Side-chain edits in a minibinder against a Halobacteriales GNAT family acetyltransferase

The site on this GNAT family acetyltransferase from Halobacteriales poses a mixed chemical problem. Several arginines and aspartates lie alongside alanines, a proline and a loop methionine, so a helical binder of 78 residues has to meet charged and nonpolar surface at once.

Target sequence: MTTVRSATPGEYPAVRSILNAAMLTVPSGLLARGSVLVACDDDRILGGLVLVGDSIEAVAVRPGRRGQGLGTALIERAAARRPRLRAGFDPSVRPFYDSLGFDITCDDGRCEGVLDAG

Starting binder: SEKEKKIYRNLVDDWVDLTMLKFPEKNPEKPKEYQLLLQTANGEEAEKLVMEAFNSLSKEDQKEIINKIIELAKKALQ

Computed backbone of the complex, before any changes:
């Protein structure tokens, strides 16, 4: 059974590994200054999301665990915590954010999305 | 068994982590295009992309990764 919850600091290395495996750049100190959510099956972390203020700074699911709605669950949990979410992303991932109801603007190969939860 | 299936899935996750720690270091000119493919791939396609990354590594790097996976497997099966 998969759950989404806040990560403990002891889990930050696992979150970094998942983000690195998705080839996302994770600035030093990002997890410490942000709010970190994890999608878990028992004690195994399957995906993570880093939120700084209203901004989703990173979100990824382990490659072998995709297609099961974990990314959506992470975003929906973040939306439950914030009245507004912001994200920047490549146009190729736009369908994911479209399906979640983000208001998206794209320019010069970069998209920005805003989701008003309330 | 469900326990063995879970161990296998966890080992695949570990193999991905180890591979993707090494791959960008050894292939600095491919990260952006590969990143986009990996981010949009479904689970099966994503694992294929990681296999391609693993196969691009030297035999020495491949052996190091496999040895670490063998040790993790031994520990998980005890």

At the start, binder helix 1 faces the target's Arg44, Arg62 and Arg65, helix 2 lies against its Met23 loop and reaches Ser92, and helix 3 touches its Pro63 and Gly64. All structures and outcomes here come from computation, with nothing measured experimentally. Each candidate is compared with the parent sequence, meaning the best design up to that point.

1. D13L is predicted to be severely damaging. In the parent sequence, Asp13 on helix 1 forms salt bridges with target Arg44 and Arg65. With leucine the model cannot place the binder reliably, plausibly because those arginines lose a countercharge.

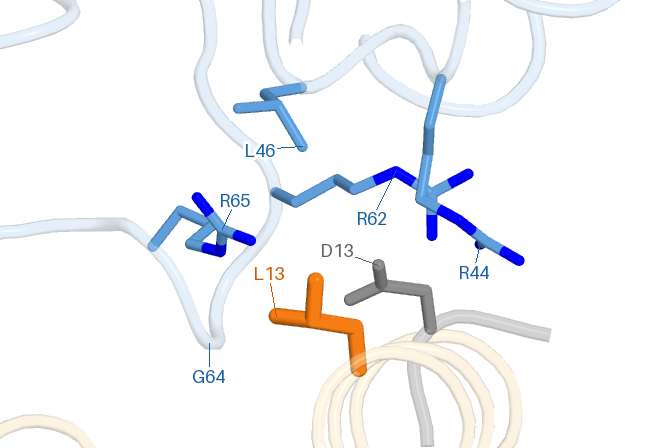
D13L near target Arg44, Arg62 and Arg65, with the old side chain gray, the new one orange and target residues blue. Each close-up shows one of several predicted models, with close polar atoms joined by dashes; the text counts only contacts that most of the models share.

2. With D13E and Q35F together, the binder is far less likely to bind, by the model. Glutamate keeps the charge but lengthens its reach, while phenylalanine cannot make the hydrogen bond from Gln35, on helix 2, to the backbone of target Met23. No dependable complex emerges, and the two effects cannot be separated.

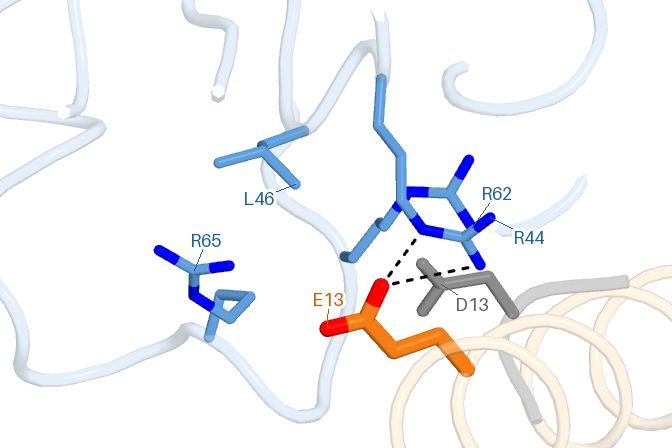
D13E beside target Arg44, Arg62 and Arg65.

3. Q35I alone sharply decreases predicted affinity. The binder's glutamine both packs against target Met23 and hydrogen-bonds to its backbone, and isoleucine could offer only packing. The missing amide may be the cause, though there is no trustworthy structure to inspect.

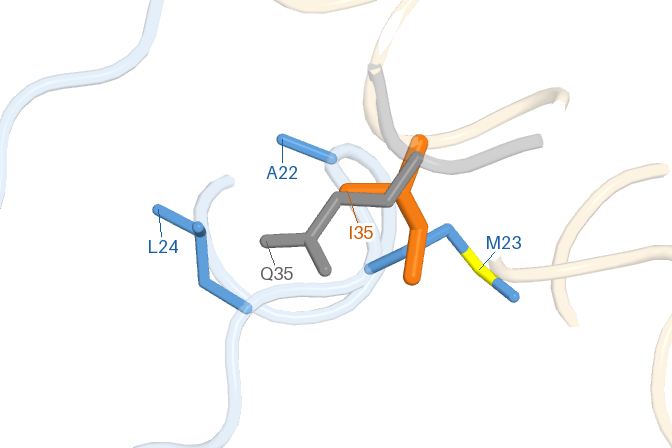
Q35I with target Ala22, Met23 and Leu24.

4. The pair D17E and F23Y, both on helix 1, is predicted to be highly advantageous. Glu17 keeps the salt bridge to target Arg62 and adds a hydrogen bond to target Ser17, whereas Tyr23 makes no lasting contact where phenylalanine grazed target Met23. Elsewhere, binder Lys6 gains target Asp41 and binder Leu21 gains target Asn20, although binder Tyr34 leaves Met23. The longer acid is the tempting explanation, but neither edit is tested alone. Both are carried forward.

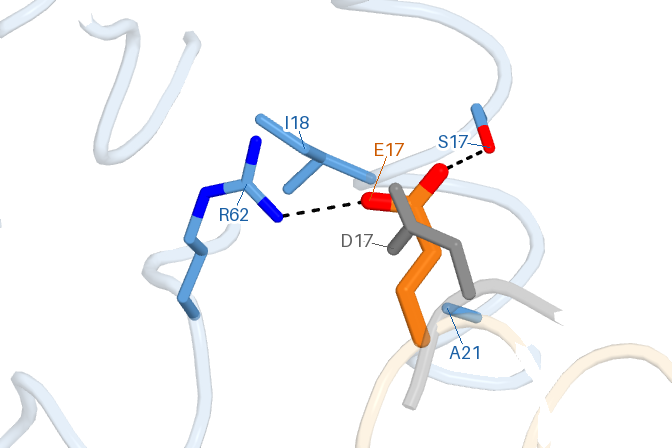
D17E among target Ser17, Ala21 and Arg62.

5. D14W makes binding much less likely in the model, which finds no convincing arrangement of the two chains. Asp14 on helix 1 pairs with target Arg44, and a bulky neutral indole presumably cannot replace that salt bridge.

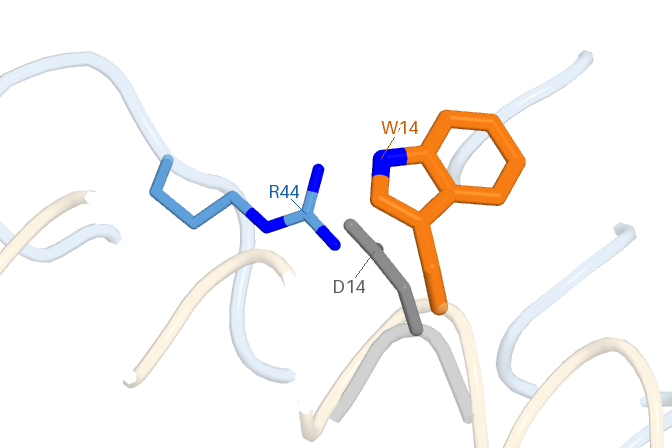
D14W next to target Arg44.

6. Predicted affinity increases with P31V. Proline at this helix 2 position has no consistent partner, but valine rests against target Met23, and binder Tyr34 regains its contact there. A small branched hydrocarbon probably helps enclose the nonpolar methionine. Val31 joins the parent sequence.

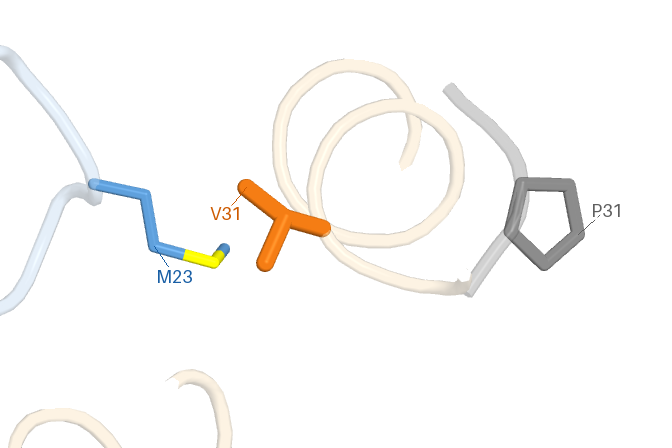
P31V and target Met23, with the old binder superimposed on the new pose.

7. L21S is predicted to be very damaging. Leu21 on helix 1 covers target Asn20 and Ala21, while serine holds neither, and several other contacts lapse, including that of binder Lys6 with target Asp41. Leucine's fit against the target helix may steady the whole of helix 1.

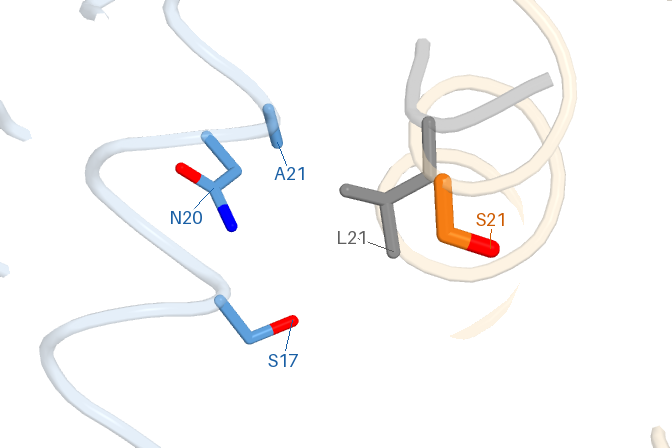
L21S opposite target Ser17, Asn20 and Ala21.

8. Combining L38A on helix 2 with G43T on helix 3 greatly decreases modelled affinity. Ala38 keeps the main-chain hydrogen bond to target Arg66, and Thr43, like the glycine, only brushes the target. Binder Leu36 moves from target Asp90 to Val93, and binder Lys6 loses target Asp41. The helices may sit differently, but either edit could be responsible.

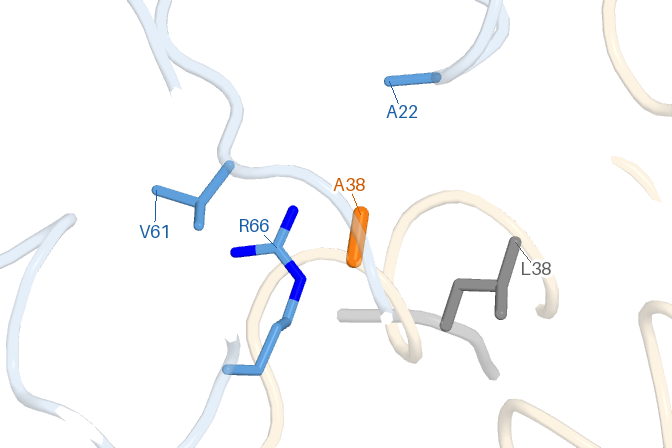
L38A with target Ala22, Val61 and Arg66, the old binder overlaid on the new pose.

9. The candidate carrying M20R and T40H is less likely to bind, by the model. On helix 1, Arg20 keeps methionine's contact with target Ala21 but gives up Met23. On helix 2, His40 hydrogen-bonds to target Ser92, where threonine simply packed. Binder Gln39 gains contacts, but these seem not to repay the loss of binder Leu21's packing and of the salt bridge from Glu17 to target Arg62.

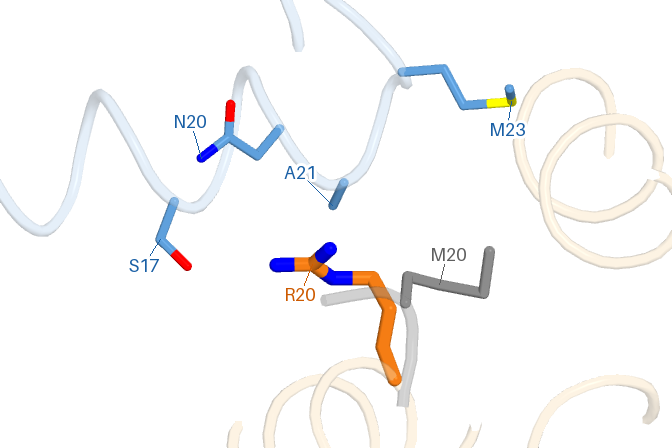
M20R near target Asn20, Ala21 and Met23.

10. Y34G brings a large decrease in predicted affinity. The tyrosine ring on helix 2 lies against target Met23, which glycine scarcely reaches. Binder Tyr23 picks up a contact with that methionine, apparently without compensating, and glycine may also loosen the helix.

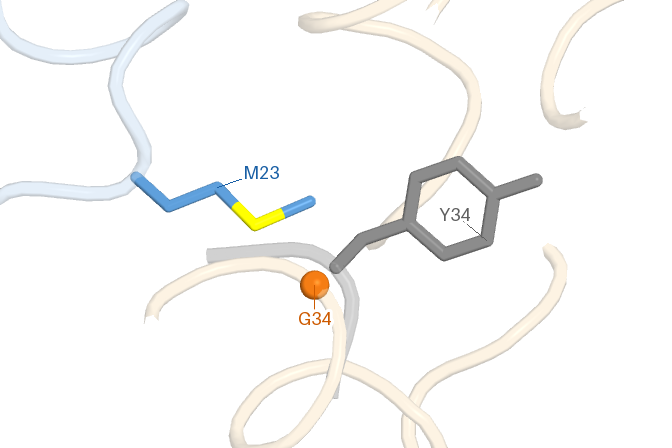
Y34G beside target Met23.

11. V16W is predicted to be tolerated, with about the same outcome as the parent sequence. Tryptophan extends this helix 1 contact from target Pro63 to Gly64 as well, but binder Glu47 loses Gly64 and binder Val31 loses target Met23. Gains and losses appear to cancel, and Val16 stays.

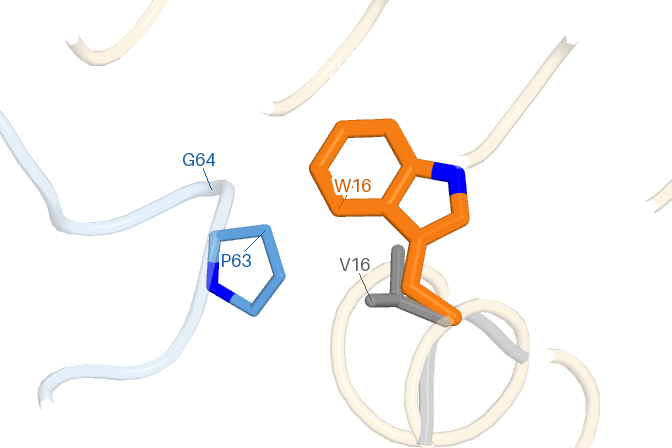
V16W against target Pro63 and Gly64.

12. Together, V31M and Q39V on helix 2 are predicted to be damaging. Each new side chain keeps its predecessor's target partner, Met23 and Val93 respectively, yet binder Met20 and Tyr34 both come off Met23. The longer residue at 31 might crowd them, although the edit at 39 could also contribute.

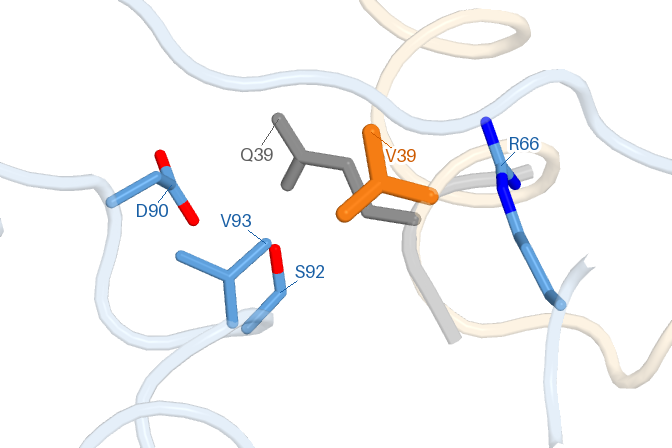
Q39V among target Arg66, Asp90, Ser92 and Val93.

13. By the model, M20H leaves the binder far less likely to bind. Histidine retains packing against target Ala21 and Met23 and even hydrogen-bonds to the Ala21 backbone. However, binder Leu21 and Val31 lose their contacts. Both candidates with a polar residue at 20 dislodge Leu21, which suggests that methionine supports the packing around it.

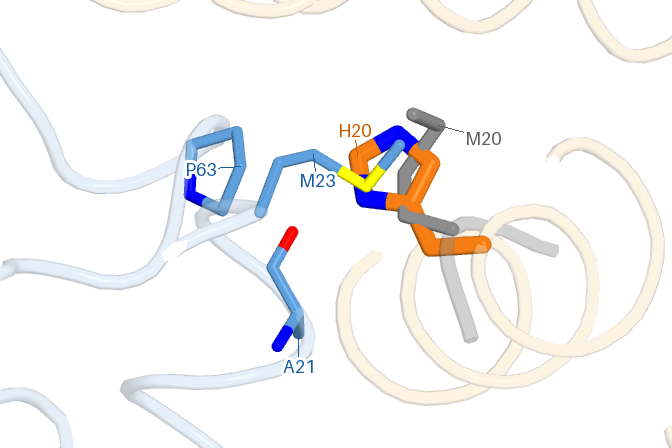
M20H with target Ala21, Met23 and Pro63.

14. Computed affinity decreases steeply with L38K. The main-chain hydrogen bond to target Arg66 survives, but lysine puts a positive charge near that arginine, and binder Met20 loses target Met23. Repulsion may add to a more general cost of removing leucine, since the candidate with neutral alanine also fares badly.

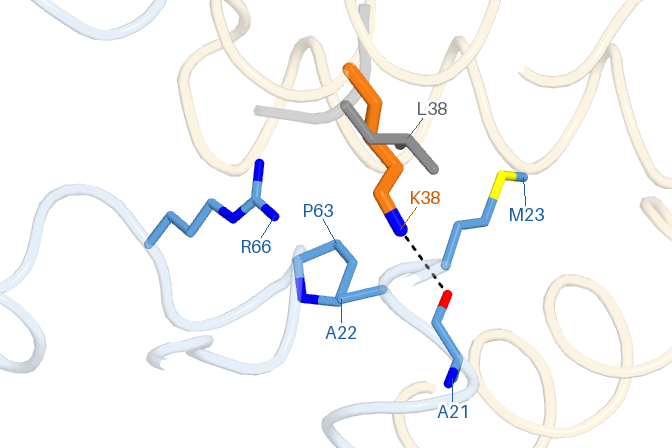
L38K near target Ala22, Met23 and Arg66.

15. L21M with L38F is predicted to be strongly damaging. Binder Met21 fails to keep leucine's hold on target Asn20 and Ala21, while Phe38 preserves the main-chain bond to target Arg66. The loss at 21 echoes the serine candidate and hints that shape matters as well as hydrophobicity, but the phenylalanine may share the blame.

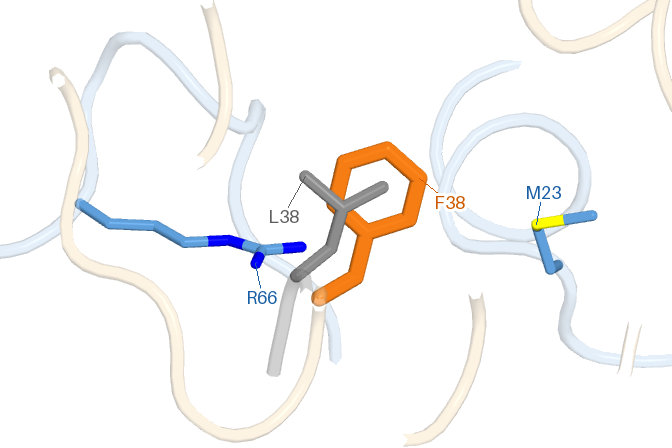
L38F beside target Met23 and Arg66.

16. P24R greatly increases predicted affinity. Like proline, arginine at this helix 1 position packs against target Met23, but it also hydrogen-bonds to the backbone of target Asn20 and Leu24. A long side chain tipped with donors suits exposed carbonyls and probably anchors this loop. Binder Tyr23 and Gln35 gain packing on the loop, while Gln35 loses its hydrogen bond and helix 3 loosens from target Pro63 and Gly64. Arg24 enters the parent sequence.

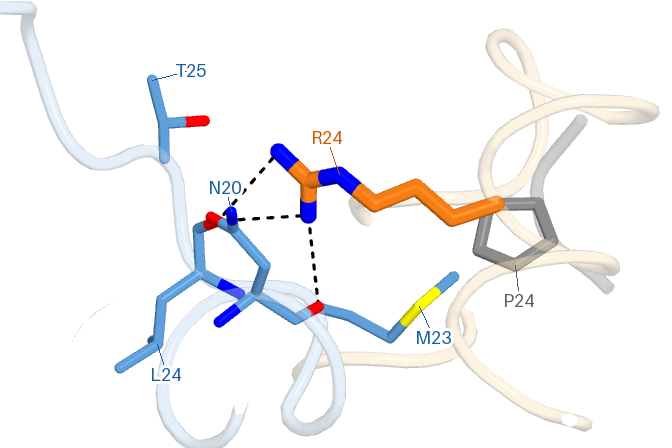
P24R with target Asn20, Met23, Leu24 and Thr25.

17. The L38H candidate is much less likely to bind, according to the model. The binder shifts, losing the main-chain bond to target Arg66, and histidine only skims target Leu24, Val59 and Gly88. Binder Val31 and Lys32 find new loop contacts, but Tyr34 and Gln35 let go of target Met23. Leucine may help seat helix 2, although its own contacts do not fully explain this sensitivity.

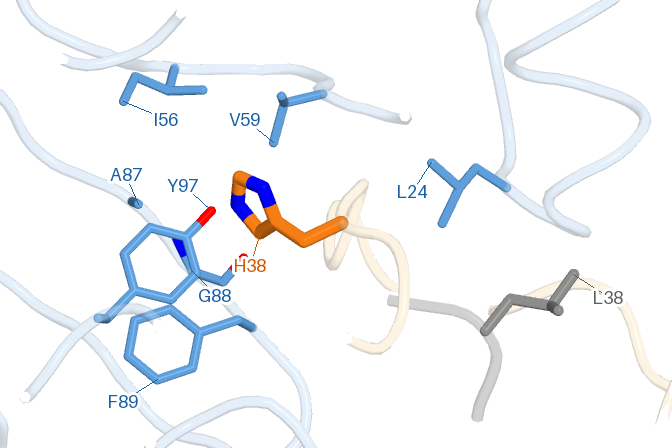
L38H near target Leu24, Val59 and Gly88, with the old binder superimposed on the new pose.

18. A46I is predicted to be tolerated, making essentially no difference. Isoleucine on helix 3 packs against target Pro63, which alanine hardly reaches, but the extra contact appears to add little. The parent sequence is unchanged.

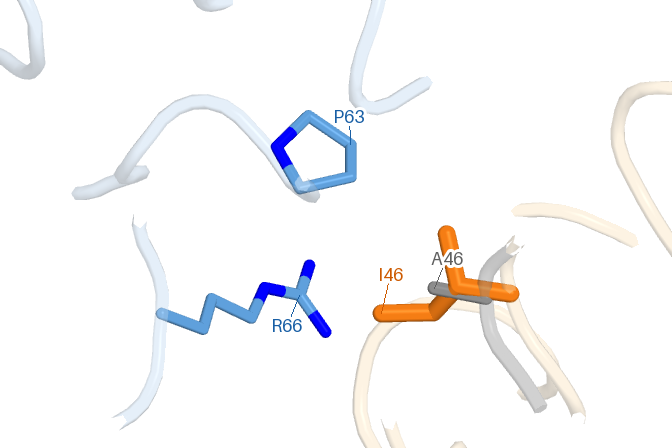
A46I next to target Pro63 and Arg66.

The best design overall is candidate 16, which carries D17E, F23Y, P24R and P31V. Its interface is modelled with confidence, and it is predicted to be far more likely to bind than the start.

Final binder: SEKEKKIYRNLVDDWVELTMLKYREKNPEKVKEYQLLLQTANGEEAEKLVMEAFNSLSKEDQKEIINKIIELAKKALQ

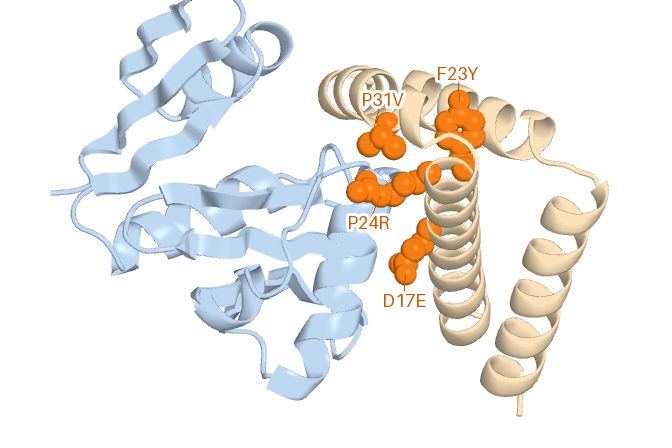
The whole final complex, with the target pale blue, the binder pale orange and side chains that differ from the start as orange spheres.

The predictions favor a binder whose helix 1 offers acids to the target's arginines: Asp13 to Arg65, Asp14 to Arg44, and Glu17 to Arg62 as well as Ser17. They also favor a largely nonpolar enclosure for target Met23, built from binder Met20, Tyr23, Val31, Tyr34 and Gln35, with binder Arg24 donating hydrogen bonds to the neighbouring target backbone. Leucine is preferred at binder position 21, against target Asn20 and Ala21, and at 38, near target Arg66.

They argue against replacing the binder's acids at 13 and 14 or its glutamine at 35 with hydrophobic residues, putting polar residues at 20 or 21, stripping the ring from 34, or exchanging Leu38. Extra bulk at binder positions 16 and 46, facing target Pro63, is accommodated but brings no predicted gain.